The target was a transcriptional regulator from a Chloroflexota bacterium, possibly a single domain of it: MPCSRTLSSSRTIAPDFSSEIDIELLAFIERYATNLARWDVLLFFGRHPRMRDNASGIAKQIGRRPQSLAKELADLAYLGILHVHENGKGMVYQLARVPATRRAVIRLAQHFDRPRAANN

The starting binder was a nanobody, numbered sequentially rather than by an antibody scheme: QVQLVESGGGSVQAGGSLRLSCAASGNIYDSFVVGWFRQAPGKEREGVAALNIYIGKTYYADSVKGRFTVSLDNAKNTVYLQMNSLKPEDTALYYCAASKSNLRRGVLRVSYYDYWGQGTQVTVSA

The site combined hydrophobic, polar and acidic surfaces. The binder's Phe32 (CDR1) and Tyr54 (CDR2) lay against the target's helical Leu36 and Trp39, while Ile55 (CDR2) met a neighbouring hydrophobic patch. CDR3 ran along the target's Ala33–Thr34 loop and reached Glu30. All structures and changes in binding were predictions, not measurements. Every edit was made in the binder, and each mutant was compared with the baseline, the best design up to that point.

The first mutant was S31F/I55M/G56R. Ile55 had rested on the target's Ile21, Ile29 and Phe112, while Ser31 grazed Leu36 and Gly56 grazed Pro15 and Asp16. The edits were predicted to boost binding and became the baseline. Met55 traded Ile21 for Trp39, perhaps because a flexible chain fitted the patch better, while Phe31 and Arg56 stayed peripheral. The pose shifted, costing Lys57 its salt bridge to the target's Glu30.

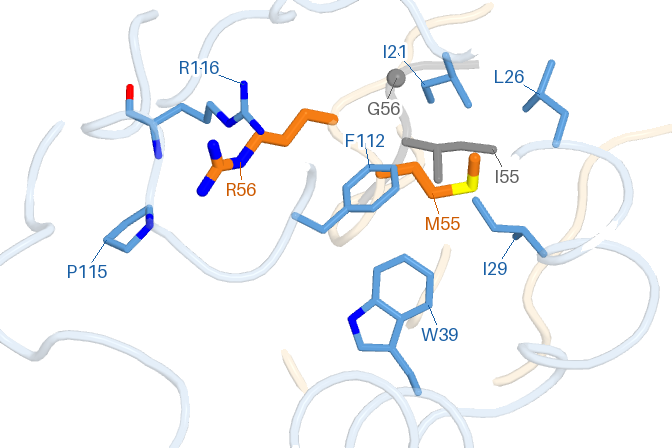
I55M and G56R near the target's Ile29, Trp39 and Phe112, with old side chains gray, new ones orange and target residues blue. These views use one predicted model apiece and draw its polar contacts as dashes; a bond that most other predictions lack is treated as absent in the text.

In F32A/R56W/T58P, Phe32 had covered the target's Asn35, Leu36 and Trp39, whereas Arg56 and Thr58 made only glancing contacts. This mutant was expected to be a much weaker binder, and no reliable complex emerged. Alanine probably left the hydrophobic surface uncovered, although proline may also have distorted CDR2.

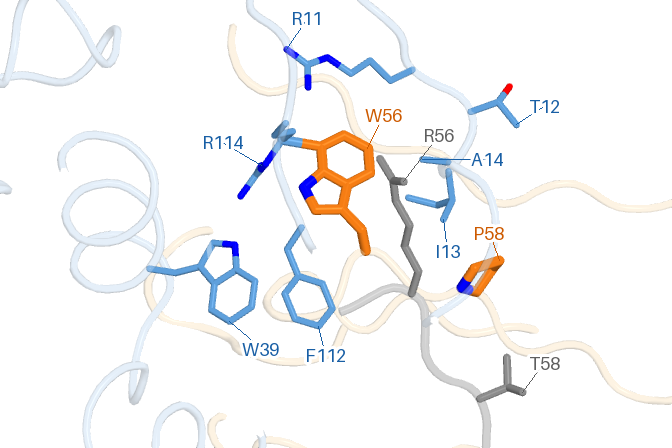
R56W and T58P near the target's Ile13, Phe112 and Arg114.

Y29F/R104P changed a tyrosine that brushed the target's Leu36 and an arginine salt-bridged to Glu30. Binding was predicted to strengthen, and both edits were kept. Pro104 lay against the target's Leu26 and Glu30, while Phe29 remained marginal. Proline may have stiffened CDR3, and the neighbouring Arg105 could supply the charge.

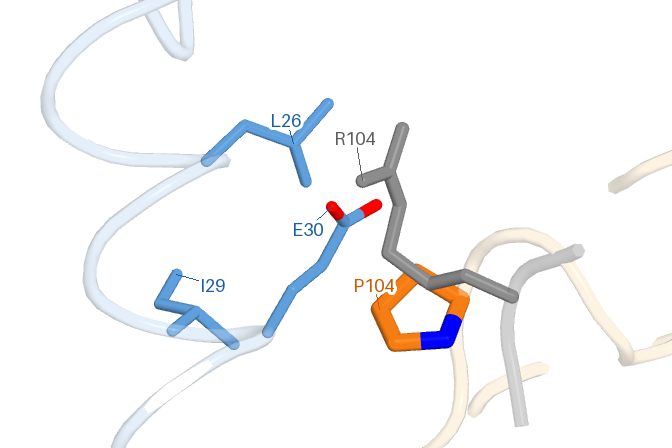
R104P beside the target's Leu26, Ile29 and Glu30.

K57R/S101N replaced a lysine now lacking a steady partner and a serine that skimmed the target's Thr34. The result was expected to be a stronger binder and became the baseline. Arg57 lay on the target's Ile21 and hydrogen-bonded to His111 and the Ser19 backbone, while Asn101 made little contact. Arginine's longer reach and additional donors were the likelier explanation.

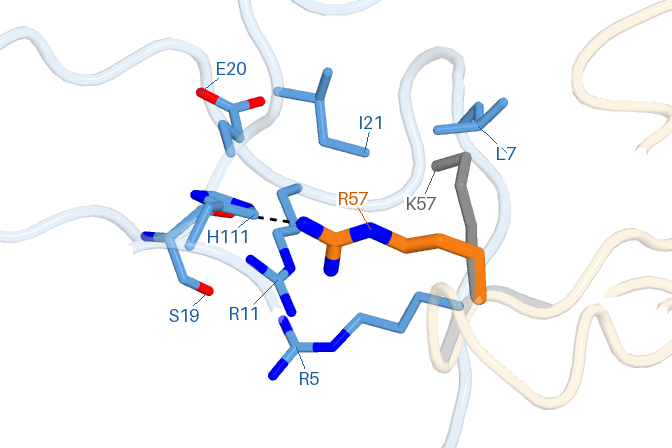
K57R near the target's Ser19, Ile21 and His111, with the old binder overlaid on the new pose.

R56D/R105K altered two arginines. Arg56 had hydrogen-bonded to the target's Phe112 backbone and leaned on Arg116, close to the like charges of that residue and Arg114. Arg105 had lain across Leu26 and formed a salt bridge with Glu30. The pair was predicted to diminish binding and was dropped. In a shifted pose, Asp56 paired with the target's Arg114, but Lys105 found no stable partner, suggesting that positive charge alone could not replace Arg105.

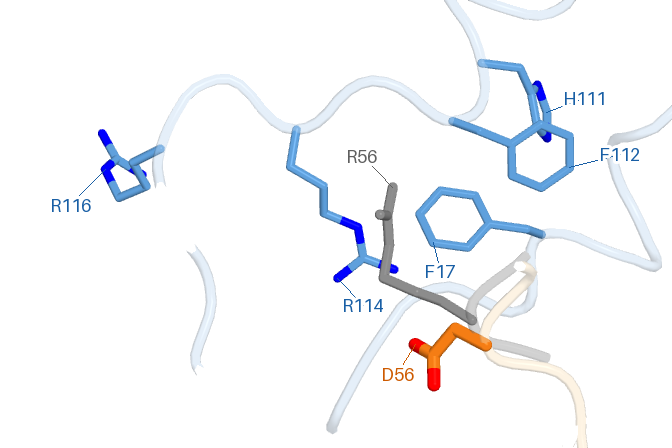
R56D near the target's Phe112, Arg114 and Arg116.

F32H/R56L/R57D/T58L replaced Phe32 on the target's Leu36 and Trp39, the arginines bonded to Phe112, Ser19 and His111, and an unengaged threonine. A much weaker binder was expected, with no dependable pose. A more polar ring at 32 and the loss of both arginines' hydrogen bonds could each have contributed.

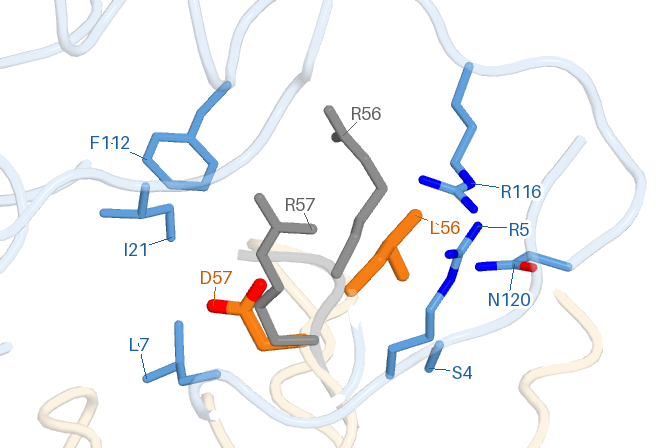
R57D and R56L overlaid on the earlier pose, near the target's Ile21, Phe112 and Arg116.

F31L/F32I/N102D changed both phenylalanines near the target's Leu36, along with Asn102, which had hydrogen-bonded to the backbone of Ala33 and Thr34. The edits were predicted to diminish binding sharply, leaving the placement uncertain. Isoleucine lacks a flat ring, and aspartate cannot donate a side-chain hydrogen bond to a backbone carbonyl, so either may have been responsible.

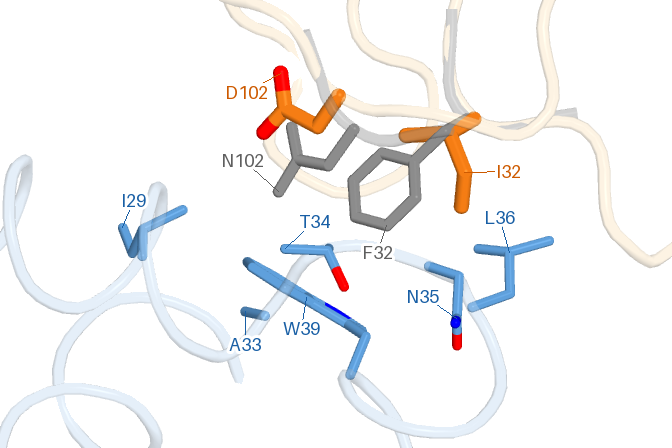
N102D and F32I overlaid on the earlier pose, near the target's Ala33, Thr34 and Trp39.

N102T/R105S shortened the CDR3 residues that held the target's Ala33–Thr34 backbone and Glu30. This mutant was expected to be a weaker binder and was set aside. Thr102 bonded to the target's Thr34 and touched Asn35 and Leu36 but lost Ala33, and Ser105 was unengaged. The binder shifted, and new Tyr54 contacts with the target's Asp40 and Leu43 apparently did not compensate.

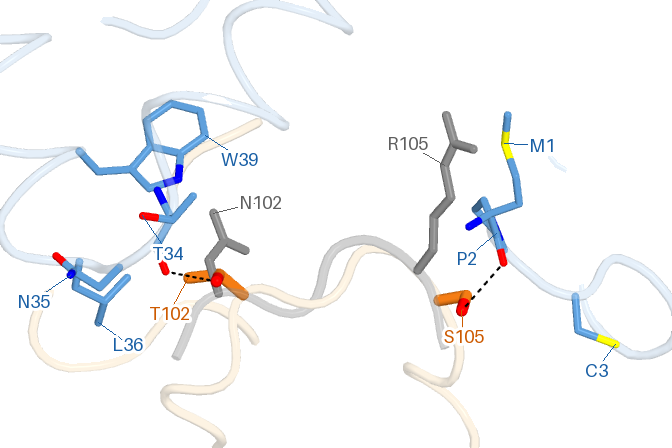
N102T and R105S with the target's Thr34, Asn35 and Leu36.

In R57N/R105N, asparagine replaced the arginines that reached the target's Ser19, Ile21 and His111 on one side and Leu26 and Glu30 on the other. Predicted binding fell steeply, and the complex could not be placed with confidence. Short, neutral amides probably could not span either gap.

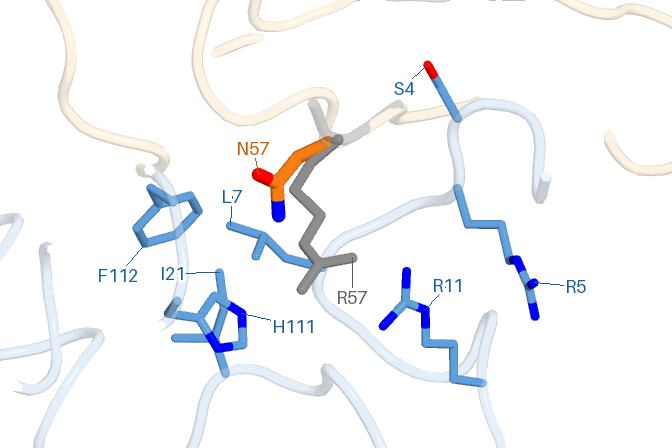
R57N overlaid on the earlier pose, near the target's Ile21 and His111.

Y54R/R57G/N102S/R105Y replaced Tyr54, which sat on the target's Leu36 and Trp39, and the residues bonded to His111, Ala33 and Glu30. The combination was predicted to diminish binding greatly and gave no credible pose. It put a charge on a hydrophobic surface while removing several polar anchors, so no single cause could be assigned.

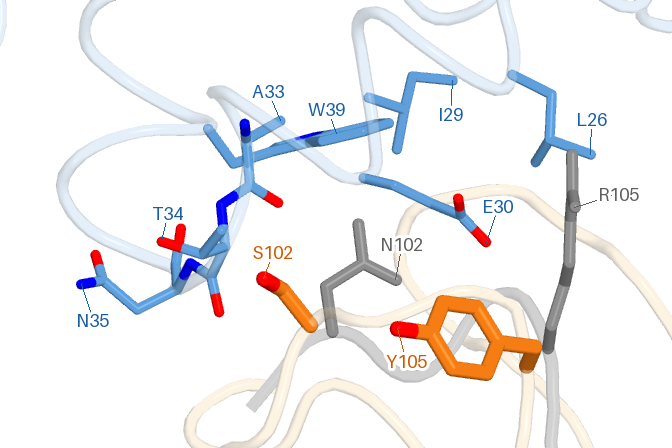
N102S and R105Y overlaid on the earlier pose, near the target's Glu30, Ala33 and Thr34.

Y54L/M55V/R105M changed the two CDR2 residues around the target's Trp39 and the arginine paired with Glu30. It was expected to be a far weaker binder, with no settled orientation. The branched replacements may have fitted poorly despite being hydrophobic, and methionine could not form the salt bridge.

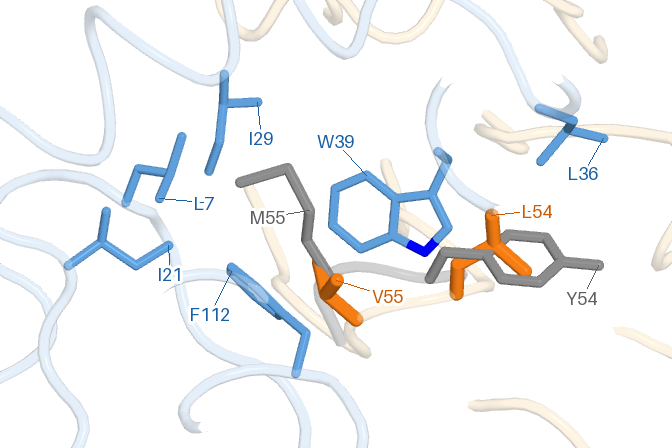
M55V and Y54L overlaid on the earlier pose, near the target's Ile29, Leu36 and Trp39.

F32Y/P104I added a hydroxyl to the ring on the target's Asn35, Leu36 and Trp39, and replaced the proline on Leu26 and Glu30. A large loss of binding was predicted, and no trustworthy complex formed. The hydroxyl may have lacked room, or a bulky isoleucine may have disrupted the CDR3 turn.

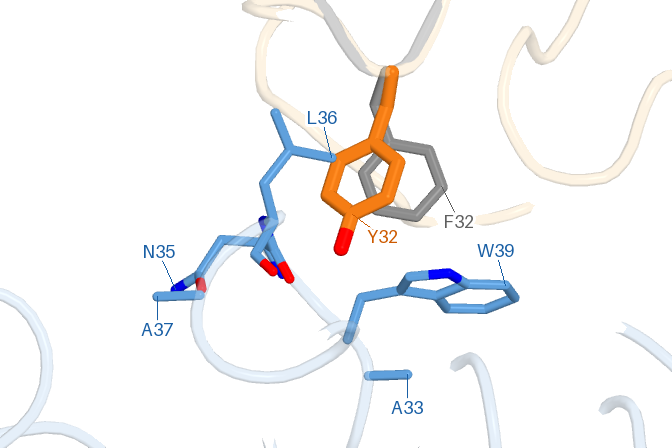
F32Y overlaid on the earlier pose, near the target's Asn35, Leu36 and Trp39.

Y54S/Y59N/N102Y changed Tyr54 on the target's Leu36 and Trp39, the unengaged Tyr59, and Asn102 on the Ala33–Thr34 backbone. These edits were predicted to diminish binding severely, leaving the pose unresolved. Serine offered little hydrophobic surface, and tyrosine was probably too large for the asparagine's place.

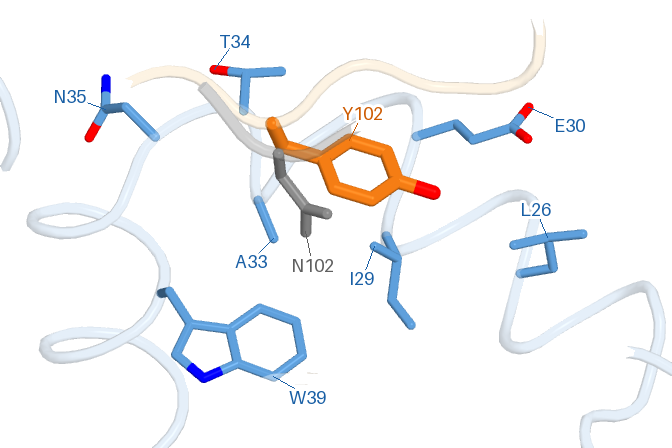
N102Y near the target's Ala33, Thr34 and Asn35.

Y54E/T58G again replaced the tyrosine on the target's Leu36 and Trp39, together with a threonine that had no lasting contact. A far weaker binder was expected, and its position was undetermined. A carboxylate against nonpolar side chains was the likelier cause, although glycine could have loosened CDR2.

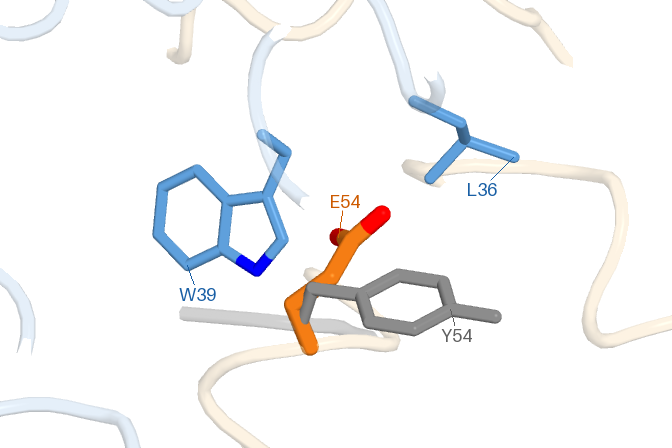
Y54E overlaid on the earlier pose, beside the target's Leu36 and Trp39.

F32V/R56Y/R57K/N101L changed Phe32 on the target's Leu36 and Trp39, the arginines bonded near Phe112 and His111, and the peripheral Asn101. Binding was predicted to drop markedly, again without a reliable pose. Valine was probably too small at 32, and lysine reversed part of an earlier favourable pair of edits.

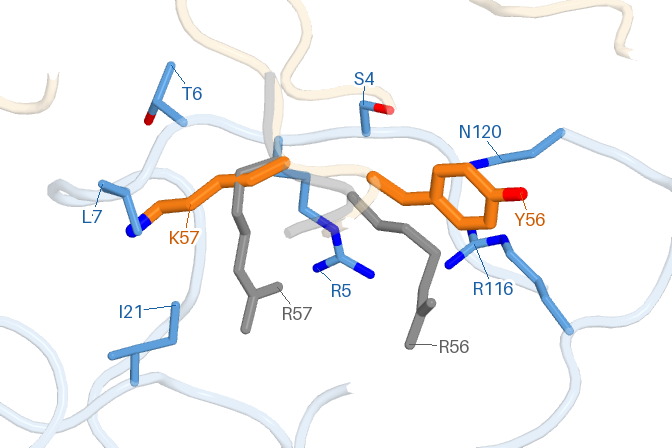
R56Y and R57K overlaid on the earlier pose, near the target's Ile21 and Arg116.

In F29Y/Y54M/P104G/Y112L, Phe29 had grazed the target's Leu36, Tyr54 had covered Leu36 and Trp39, and Pro104 had touched Leu26 and Glu30. The binder's Tyr112 had no steady contact. The mutant was predicted to boost binding and became the baseline. Met54 kept both partners, while Tyr29 and Gly104 made only light contact and Leu112 none that lasted. The pose shifted, bringing the framework's Asn74 onto the target's Ile13, and Arg105 kept its salt bridge but lost its packing. Flexibility at 54 and 104 may have allowed this repositioning, but the contacts did not clearly explain the gain.

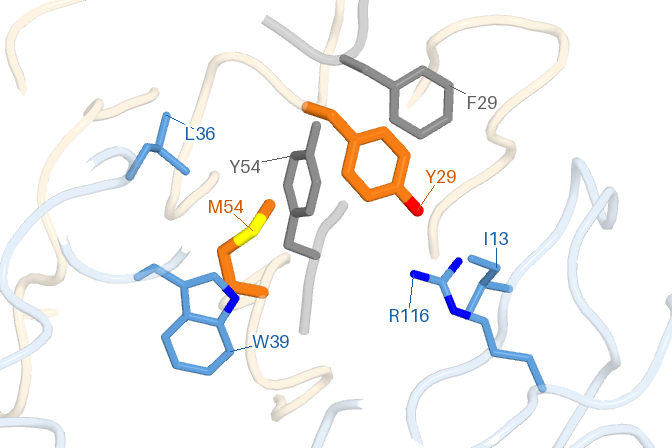
Y54M and F29Y near the target's Ile13, Leu36, Trp39 and Arg116.

This mutant was the best overall, expected to be a much stronger binder than the start, with a moderately confident interface. It carried S31F/Y54M/I55M/G56R/K57R/S101N/R104G/Y112L: QVQLVESGGGSVQAGGSLRLSCAASGNIYDFFVVGWFRQAPGKEREGVAALNIMMRRTYYADSVKGRFTVSLDNAKNTVYLQMNSLKPEDTALYYCAASKNNLGRGVLRVSLYDYWGQGTQVTVSA

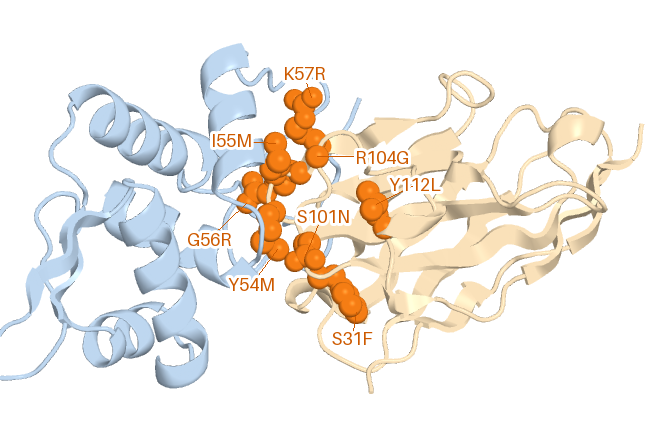
The final complex, with the target pale blue, the binder pale orange and side chains differing from the start as orange spheres.

The predictions favoured hydrophobic cover over the target's Leu36, Trp39, Ile29 and Phe112, supplied by phenylalanine at binder position 32 and flexible methionines at 54 and 55, with tyrosine also serving at 54. They favoured Asn102 against the target's Ala33–Thr34 backbone and Arg105 for the salt bridge to Glu30. At the edge, Arg57 lay on the target's Ile21, Arg56 on Arg116 despite the like charge, and Thr58 on Pro15, while the framework's Leu72 and Asn74 engaged Ile13. Position 104 accommodated compact proline or glycine.

The predictions argued against replacing Phe32, Asn102, Arg105 or the CDR2 arginines, even conservatively, and against charged or small polar residues at 54. Because every mutant combined several edits, these preferences remained inferences from recurring patterns.